The starting design is a nanobody aimed at the bacterial endoribonuclease YbeY.

Target sequence: MVRKIAKETLNALGSPDGELSICLVNDREITELNQKYLHRSHPTDVLAFSMREGAFSEINPQLLGDVVISVETAKRQAEEKGHSLAEEVCILLIHGILHLFGYNHETPTSDAKTMRKKEKELFRLMREKLIFPKK

Starting nanobody: EVQLVESGGGVVQPGGSLRLSCAASGSVFRFSALAWYRQAPGKQRELVALISVLGRTSSADSVKGRFTISRVNAKDTVYLQMNSLRPEDTALYYCYMLVNVNGIPDDYWGQGTLVTVSS

Predicted starting complex, target first:
């Protein structure tokens, strides 16, 4: 299912040939990076590692990067929001992919609204095209 | 502080093989993309091969089929296996590490290890 979500998200973004990898990890694994780079000691839900910048595009411009999702955090957020785990993972994956495309919610408020609008649009599309497991 | 230390360079005859290693200090290797660059005398530095955080690889056309990049996260080490070496592969080889988390890039370079392919 994660592969289908990624494929349909890339298609909707006009990049059907885009290459990325997705890893589902626990809170421990993702917290180390947060503490080191973002000066936080708490788990985060998703991290995106973009390879579109710098010299990497010289060899493979289709390589977008990698997305890492904490399943434990996704479970907690799904319970809080009343979503299934599959729906929450979909939301986080869309968020991570948008970061690979350069969307950013840490800059001016208009950029954050643009990203949020795009996230909602893509999630609606995924719900229309995909069947989520109930849980 | 992140430091990258390359090793494995040396002198080899054409057709020979070498394996380069790059050991990283610091805790972020697992979440880093890695690459090998090289710079031959009088030439610009060029990207040779890369490996993503999750292990997807790509390499320059000039080395495809001959060079293989790999990583072992448990050792915080990235490797370049170089086979069927040619004199034009003679260069200083650099390890490169990129952490680009949510659009905030941070990069690191090693000091380089010399590979000489002498006929």
């Amino acid at each position: 299912m994660v592969r289908k979500i990624a494929k349909e998200t890339l298609n909707a973004l006009g990049s059907p040939d885009g290459e990325l990898s997705i890893c589902l990890v626990n809170d421990r694994e993702i917290t180390e990076l947060n503490q080191k780079y973002l000066h936080r000691s708490h788990p985060t839900d998703v991290l995106a590692f973009s390879m579109r910048e710098g010299a990497f595009s010289e060899i493979n411009p289709q390589l977008l990067g990698d997305v890492v999702i904490s399943v434990e955090t996704a479970k907690r957020q799904a319970e809080e929001k009343g979503h299934s785990l599959a729906e929450e993972v979909c939301i986080l994956l869309i968020h991570g992919i948008l970061h690979l495309f350069g969307y950013n919610h840490e800059t001016p408020t208009s950029d954050a609204k643009t990203m949020r609008k795009k996230e909602k649009e893509l999630f609606r599309l995924m719900r229309e095209k995909l069947i989520f497991p109930k849980k | 502080e992140v430091q990258l230390v390359e090793s494995g360079g040396g002198v080899v005859q054409p057709g020979g093989s070498l394996r380069l290693s790059c050991a990283a200090s610091g805790s972020v290797f697992r979440f880093s993309a890695l690459a090998w660059y090289r710079q031959a005398p009088g030439k610009q530095r060029e990207l040779v091969a890369l490996i993503s955080v999750l292990g997807r690889t790509s390499s320059a056309d000039s080395v495809k089929g001959r060079f293989t990049i790999s990583r072992v996260n448990a050792k915080d080490t990235v490797y370049l296996q170089m086979n069927s070496l040619r004199p034009e592969d003679t260069a200083l080889y650099y390890c490169y590490m990129l952490v680009n988390v949510n659009g905030i890039p941070d990069d690191y370079w090693g000091q380089g290890t010399l590979v000489t392919v002498s006929s």

All structures and outcomes here are model predictions, not experimental results. Residues are numbered sequentially along each chain, not by an antibody scheme.

The nanobody's CDR1 rests against the target's Leu33 and Tyr37, CDR2 lies over a sheet around Asp66, and CDR3 runs along the strand carrying Ala48 and Ser50. Residues from all three loops and the framework surround the target's Phe56.

Binder Leu54 packs on the target's Ser21, Ile22, Cys23 and Asp66, while binder Asn100 hydrogen-bonds to Ser50 and Glu53. After L54H and N100M, how well is the nanobody predicted to bind? Probably less well. No reliable pose emerges. Histidine may suit the sheet poorly, and methionine cannot make asparagine's side-chain hydrogen bonds, but either mutation could be responsible.

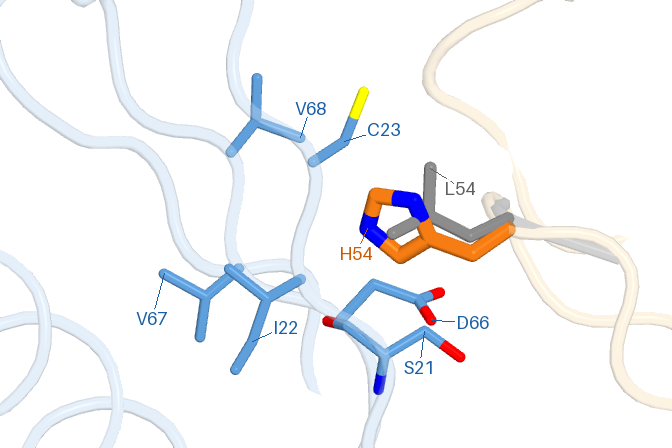
L54H near target Cys23 and Asp66, with the variant laid onto the earlier pose (old side chain gray, new one orange, target residues blue). Only one of the repeated predictions is pictured each time, with dashes for its possible hydrogen bonds; the description keeps to bonds found in a majority of the models.

Binder Arg56 forms a salt bridge with the target's Glu19 and touches Leu63. Would I regret ordering R56G with N100L, which again replaces Ser50's partner? Probably, as predicted binding gets worse. The model cannot place this variant confidently. Both mutations remove polar side chains, and their lost bonds may be the cost.

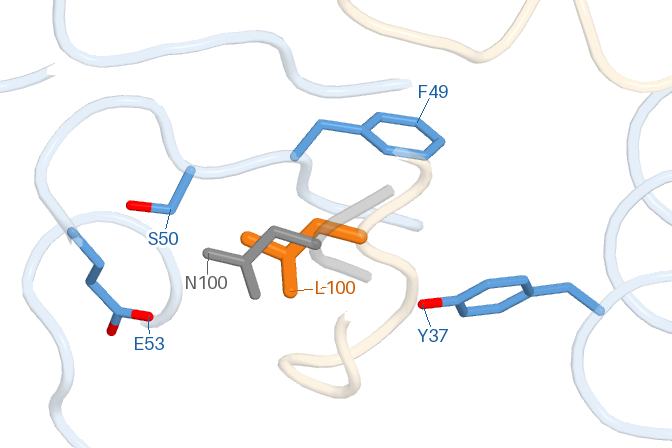
N100L beside target Ser50 and Glu53.

Binder Val101 packs on the target's Leu33, Leu47 and Phe49. Is V101T a predicted improvement over the running best? No, it's on par, so valine stays. Threonine touches the target's Tyr37 instead, and binder Tyr96 gains a hydrogen bond to Ala55's backbone while CDR2 loses some packing. The shifts may cancel out.

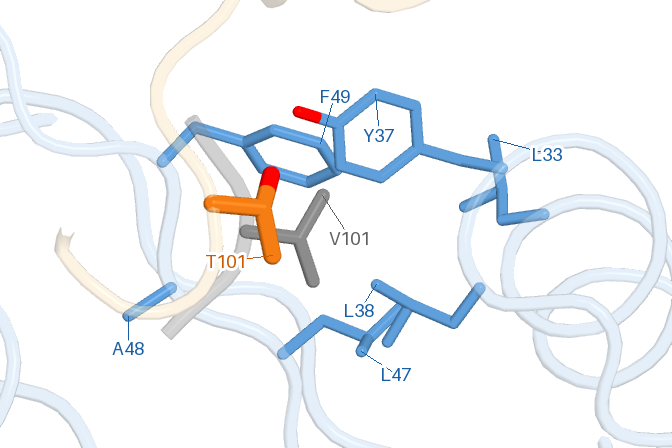
V101T among target Leu33, Tyr37, Leu47 and Phe49.

Binder Leu50 sits against the target's Met51 and Phe56, and binder Ser59 grazes Ile59. Do L50D and S59G give better predicted affinity? No, poorer, and the pose becomes uncertain. A charge against those greasy side chains is the likelier culprit, though glycine could also loosen the backbone.

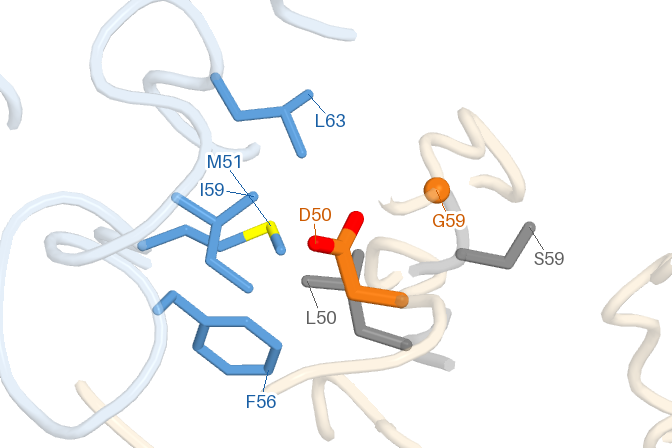
L50D and S59G with target Met51, Phe56 and Ile59.

Binder Ser32 makes no consistent contact with the target. Would you agree that S32A makes a better binder? The prediction disagrees: it's about equal. With no dependable pose for the variant, there are no contacts to explain the result.

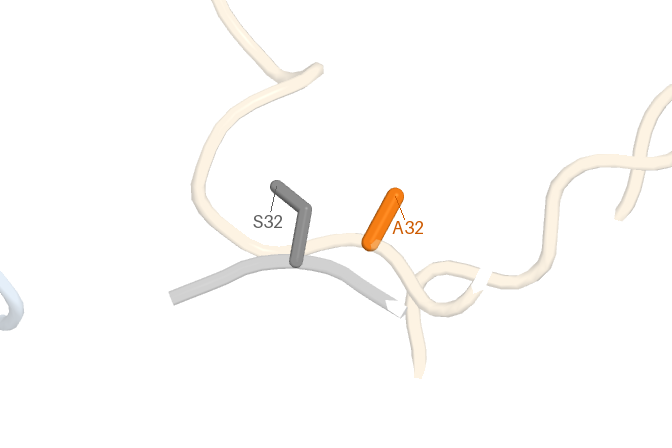
S32A, with no target residue close enough to draw.

Binder Leu98 packs on the target's Phe56, while binder Asn102 hydrogen-bonds to Ala48's backbone and touches His99. Are L98N and N102E predicted to strengthen or weaken binding? Neither; it stays about the same. Asn98 loses Phe56, Glu102 keeps only the backbone-to-backbone bond with Ala48, and binder Asn100 loses its equivalent with Ser50. The contacts don't explain why these losses cost so little.

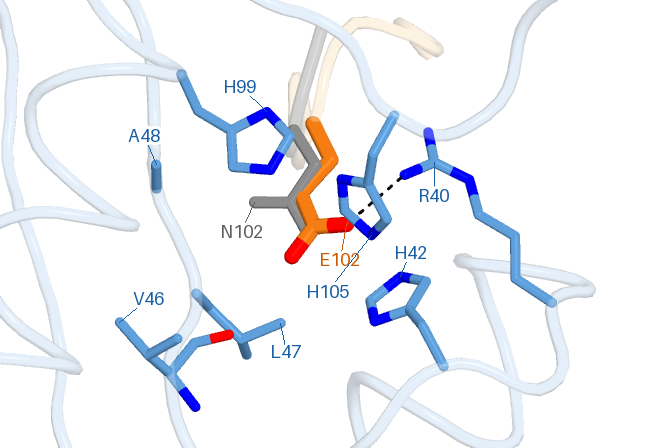
N102E near target Arg40, Ala48 and His99.

L98Y puts a ring at that same Phe56 contact, and I104L alters a binder residue with no stable partner. How well should this variant bind? Probably about as well as before. Its placement is unresolved, so we can't tell whether the two rings meet.

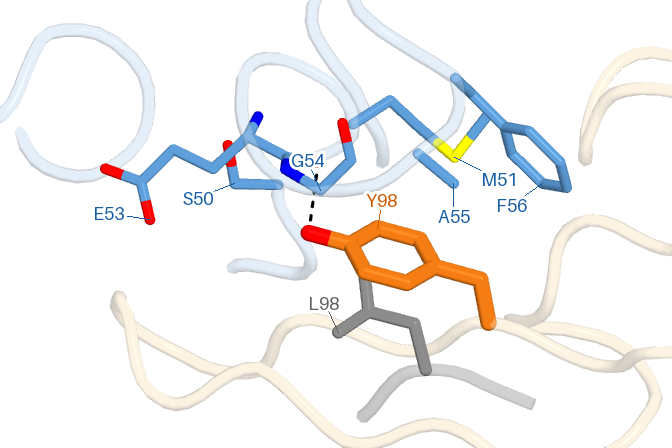
L98Y beside target Met51 and Phe56.

Binder Ser27 only brushes the target's Glu32 and Lys36. Is S27N an order I'd regret? Not really; predicted binding is unchanged. Asparagine just skims Lys36, and swapping neutral polar residues at the rim probably matters little.

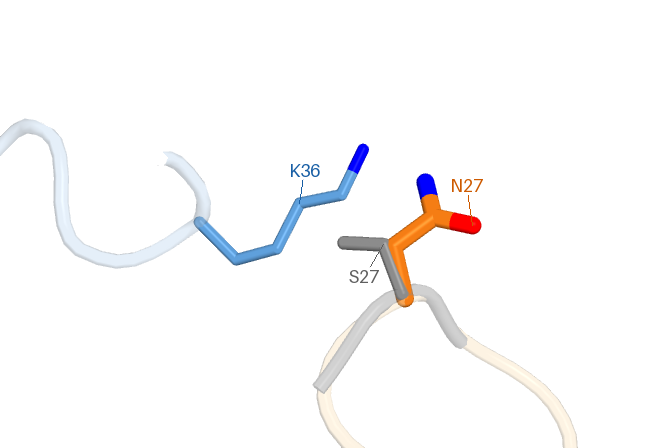
S27N near target Lys36, with the old binder laid onto the new pose.

Binder Phe31 packs on the target's Glu29, Leu33 and Phe49, and binder Ser58 on Asn60. Is the F31M and S58N variant an improvement? Yes, a predicted improvement, and it becomes the running best. Met31 keeps Leu33 and Phe49 and reaches the target's Tyr37 and Leu38, while Asn58 hardly meets Asn60. Elsewhere, binder Arg56 trades its Glu19 salt bridge for a hydrogen bond to Ser21, and binder Leu54 reaches Val68. Flexible methionine may fit the hydrophobic patch better, but neither mutation is tested alone.

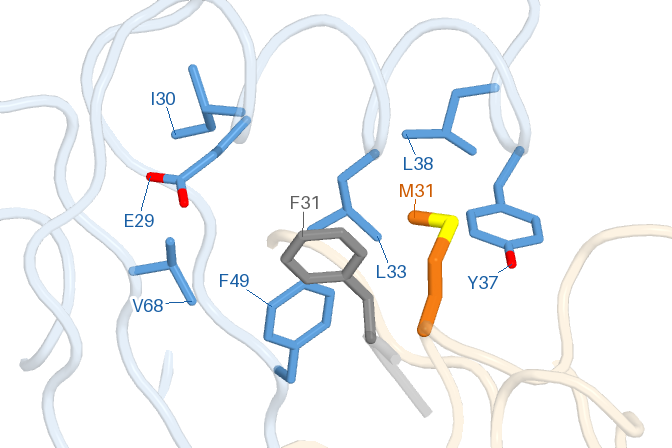
F31M among target Leu33, Tyr37, Leu38 and Phe49.

Binder Leu54 now covers the target's Ser21, Cys23, Asp66 and Val68, while binder Tyr96 packs on Ala55 and Phe56 and bonds to Ala55's backbone. Do L54V and Y96H raise predicted affinity? No, they lower it. Valine loses Ser21 and Val68, and histidine keeps only Phe56. Both smaller side chains seem to fall short.

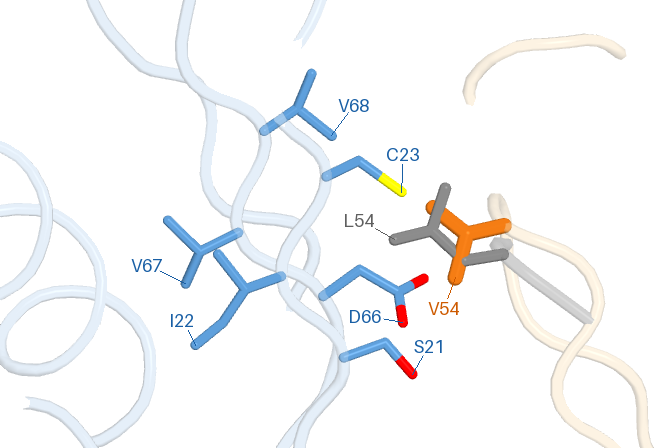
L54V over target Ser21, Cys23, Asp66 and Val68.

Binder Ser27 still lies just within reach of the target's Lys36. Would you agree that S27D beats the running best? The prediction agrees, and the mutation is carried forward. Aspartate makes no lasting contact, though binder Trp109 picks up Ala55 and binder Ser52 loses Met51. Longer-range attraction to Lys36 would fit neutral asparagine's lack of effect, but the contacts don't establish it.

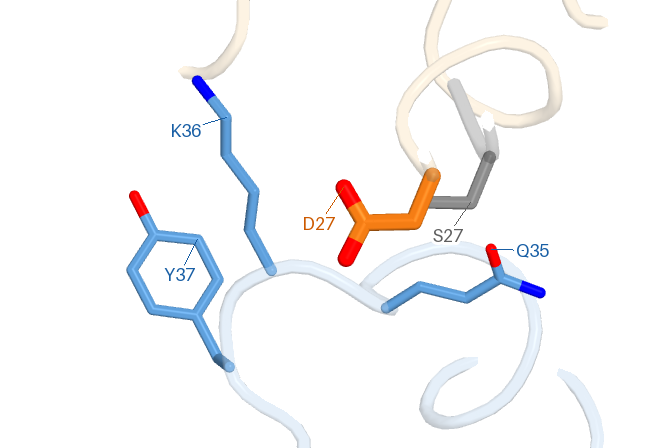
S27D near target Gln35, Lys36 and Tyr37.

Binder Ala33 nestles against the target's Met51 and Phe56, and binder Asn100 still bonds to Ser50. Are A33L and N100L expected to strengthen or weaken binding? To weaken it greatly. No convincing pose remains. Leucine may crowd position 33, and at 100 it gives up a side-chain hydrogen bond.

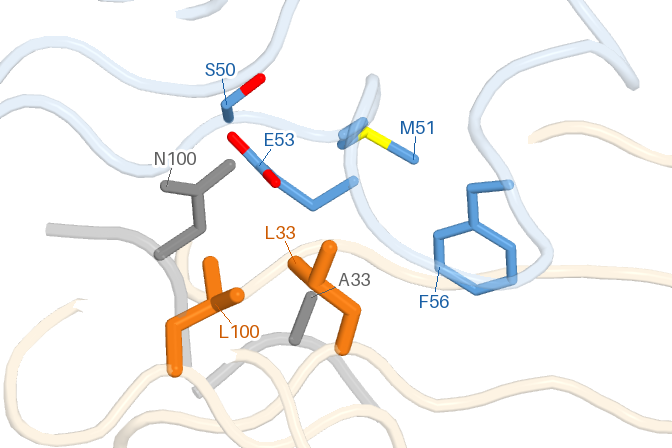
N100L and A33L with target Ser50, Met51 and Phe56.

Binder Ile104 has no regular partner, and binder Pro105 packs on the target's Glu53. After I104R and P105R, how does predicted binding look? Probably better, and both mutations join the running best. Arg104 packs on the target's Tyr37, while Arg105 holds no steady contact. Binder Arg56 regains its Glu19 salt bridge, though hydrogen bonds to Ala55's backbone disappear. The new packing may help, as may positive charge near the target's Glu53 and Glu106, but the credit can't be divided.

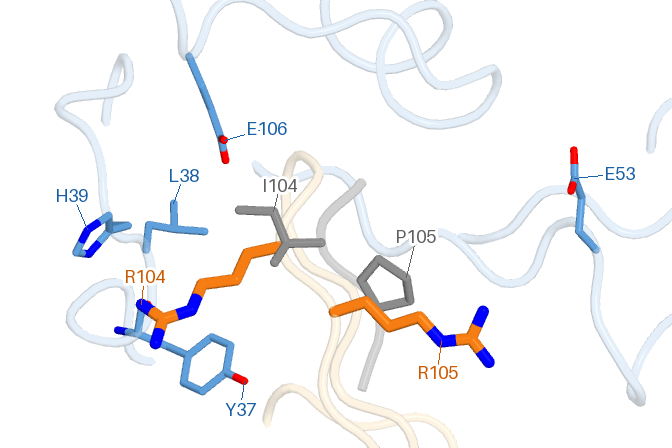
I104R and P105R near target Tyr37, Glu53 and Glu106.

A33L revisits the contact with the target's Met51 and Phe56, while N102R replaces the asparagine that bonds to Ala48 and touches Leu47 and His99. Would I regret ordering this one? Probably; predicted binding is far worse. Leu33 keeps alanine's partners. Arg102 loses Ala48 and His99, bonds to Thr44 and Val46's backbone instead, and approaches the target's like-charged Arg40. Repulsion and lost strand pairing are plausible causes, though A33L now features in two large drops.

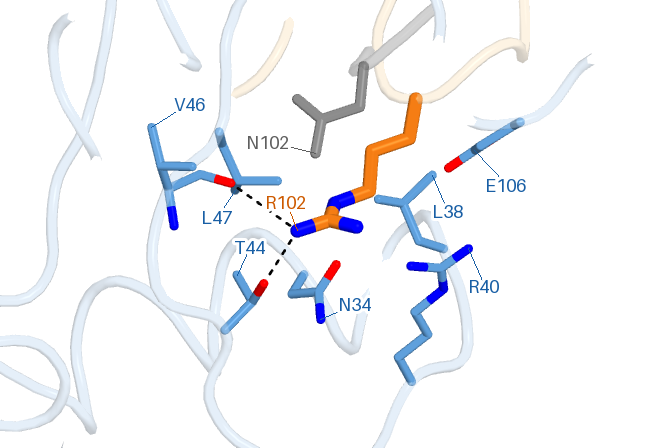
N102R near target Arg40, Thr44 and Val46.

Binder Met31 packs on the target's Leu33, Tyr37 and Phe49, and binder Leu54 still spans the sheet, its backbone bonded to Asp66. Is the M31I and L54R variant an improvement? No, it's predicted to be a big step backward. Isoleucine keeps methionine's partners, but arginine loses Ser21, Val68 and the Asp66 bond, and binder Arg56 loses its hydrogen bond to Ser21. That points toward L54R without isolating it.

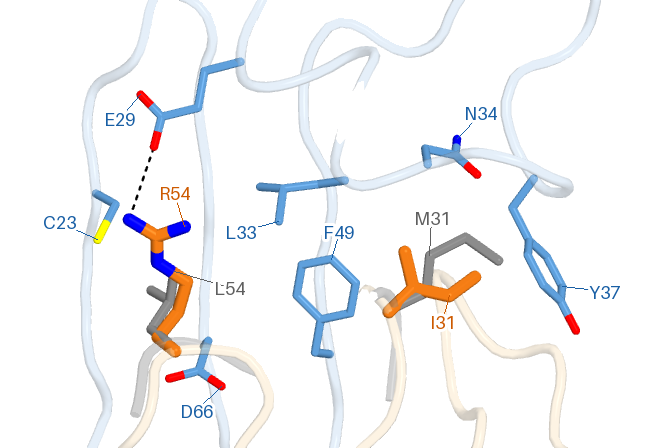
L54R and M31I with target Cys23, Leu33, Phe49 and Asp66.

The best design overall carries S27D, F31M, S58N, I104R and P105R. It is predicted to bind far better than the start, with moderate confidence in its interface.

Final nanobody: EVQLVESGGGVVQPGGSLRLSCAASGDVFRMSALAWYRQAPGKQRELVALISVLGRTNSADSVKGRFTISRVNAKDTVYLQMNSLRPEDTALYYCYMLVNVNGRRDDYWGQGTLVTVSS

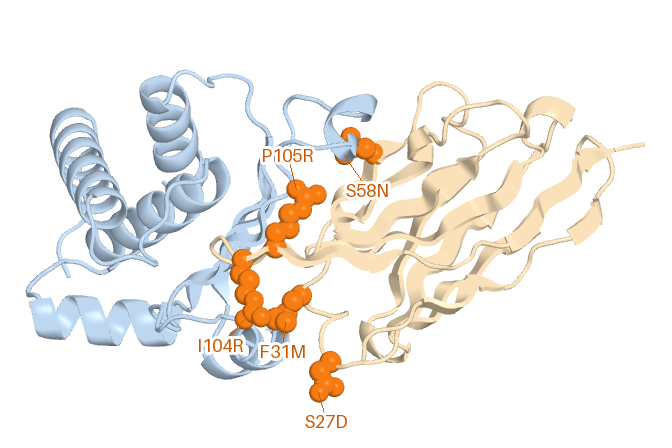
The final complex, with the target pale blue, the binder pale orange and side chains that differ from the start as orange spheres.

So what does YbeY want? The predictions favor hydrophobic cover for its Phe56 and Met51, with a small Ala33 and a nonpolar Leu50 on the binder, and methionine at binder position 31 against the target's Leu33, Tyr37 and Phe49. On the sheet, they favor binder Leu54 over Cys23 and Val68, hydrogen bonds from CDR2 to Asp66, and binder Arg56 near Glu19 and Ser21. In CDR3, they favor Asn100 bonding to the target's Ser50 and Asn102 to Ala48, although glutamate at 102 is tolerated. At the rim, they favor aspartate at binder position 27 and the arginine pair at 104 and 105.

They argue against bulk at binder position 33, charge at 50, replacing Leu54, greasy residues at 100 and arginine at 102. Each of those warnings comes from paired mutations, so none is pinned to a single residue.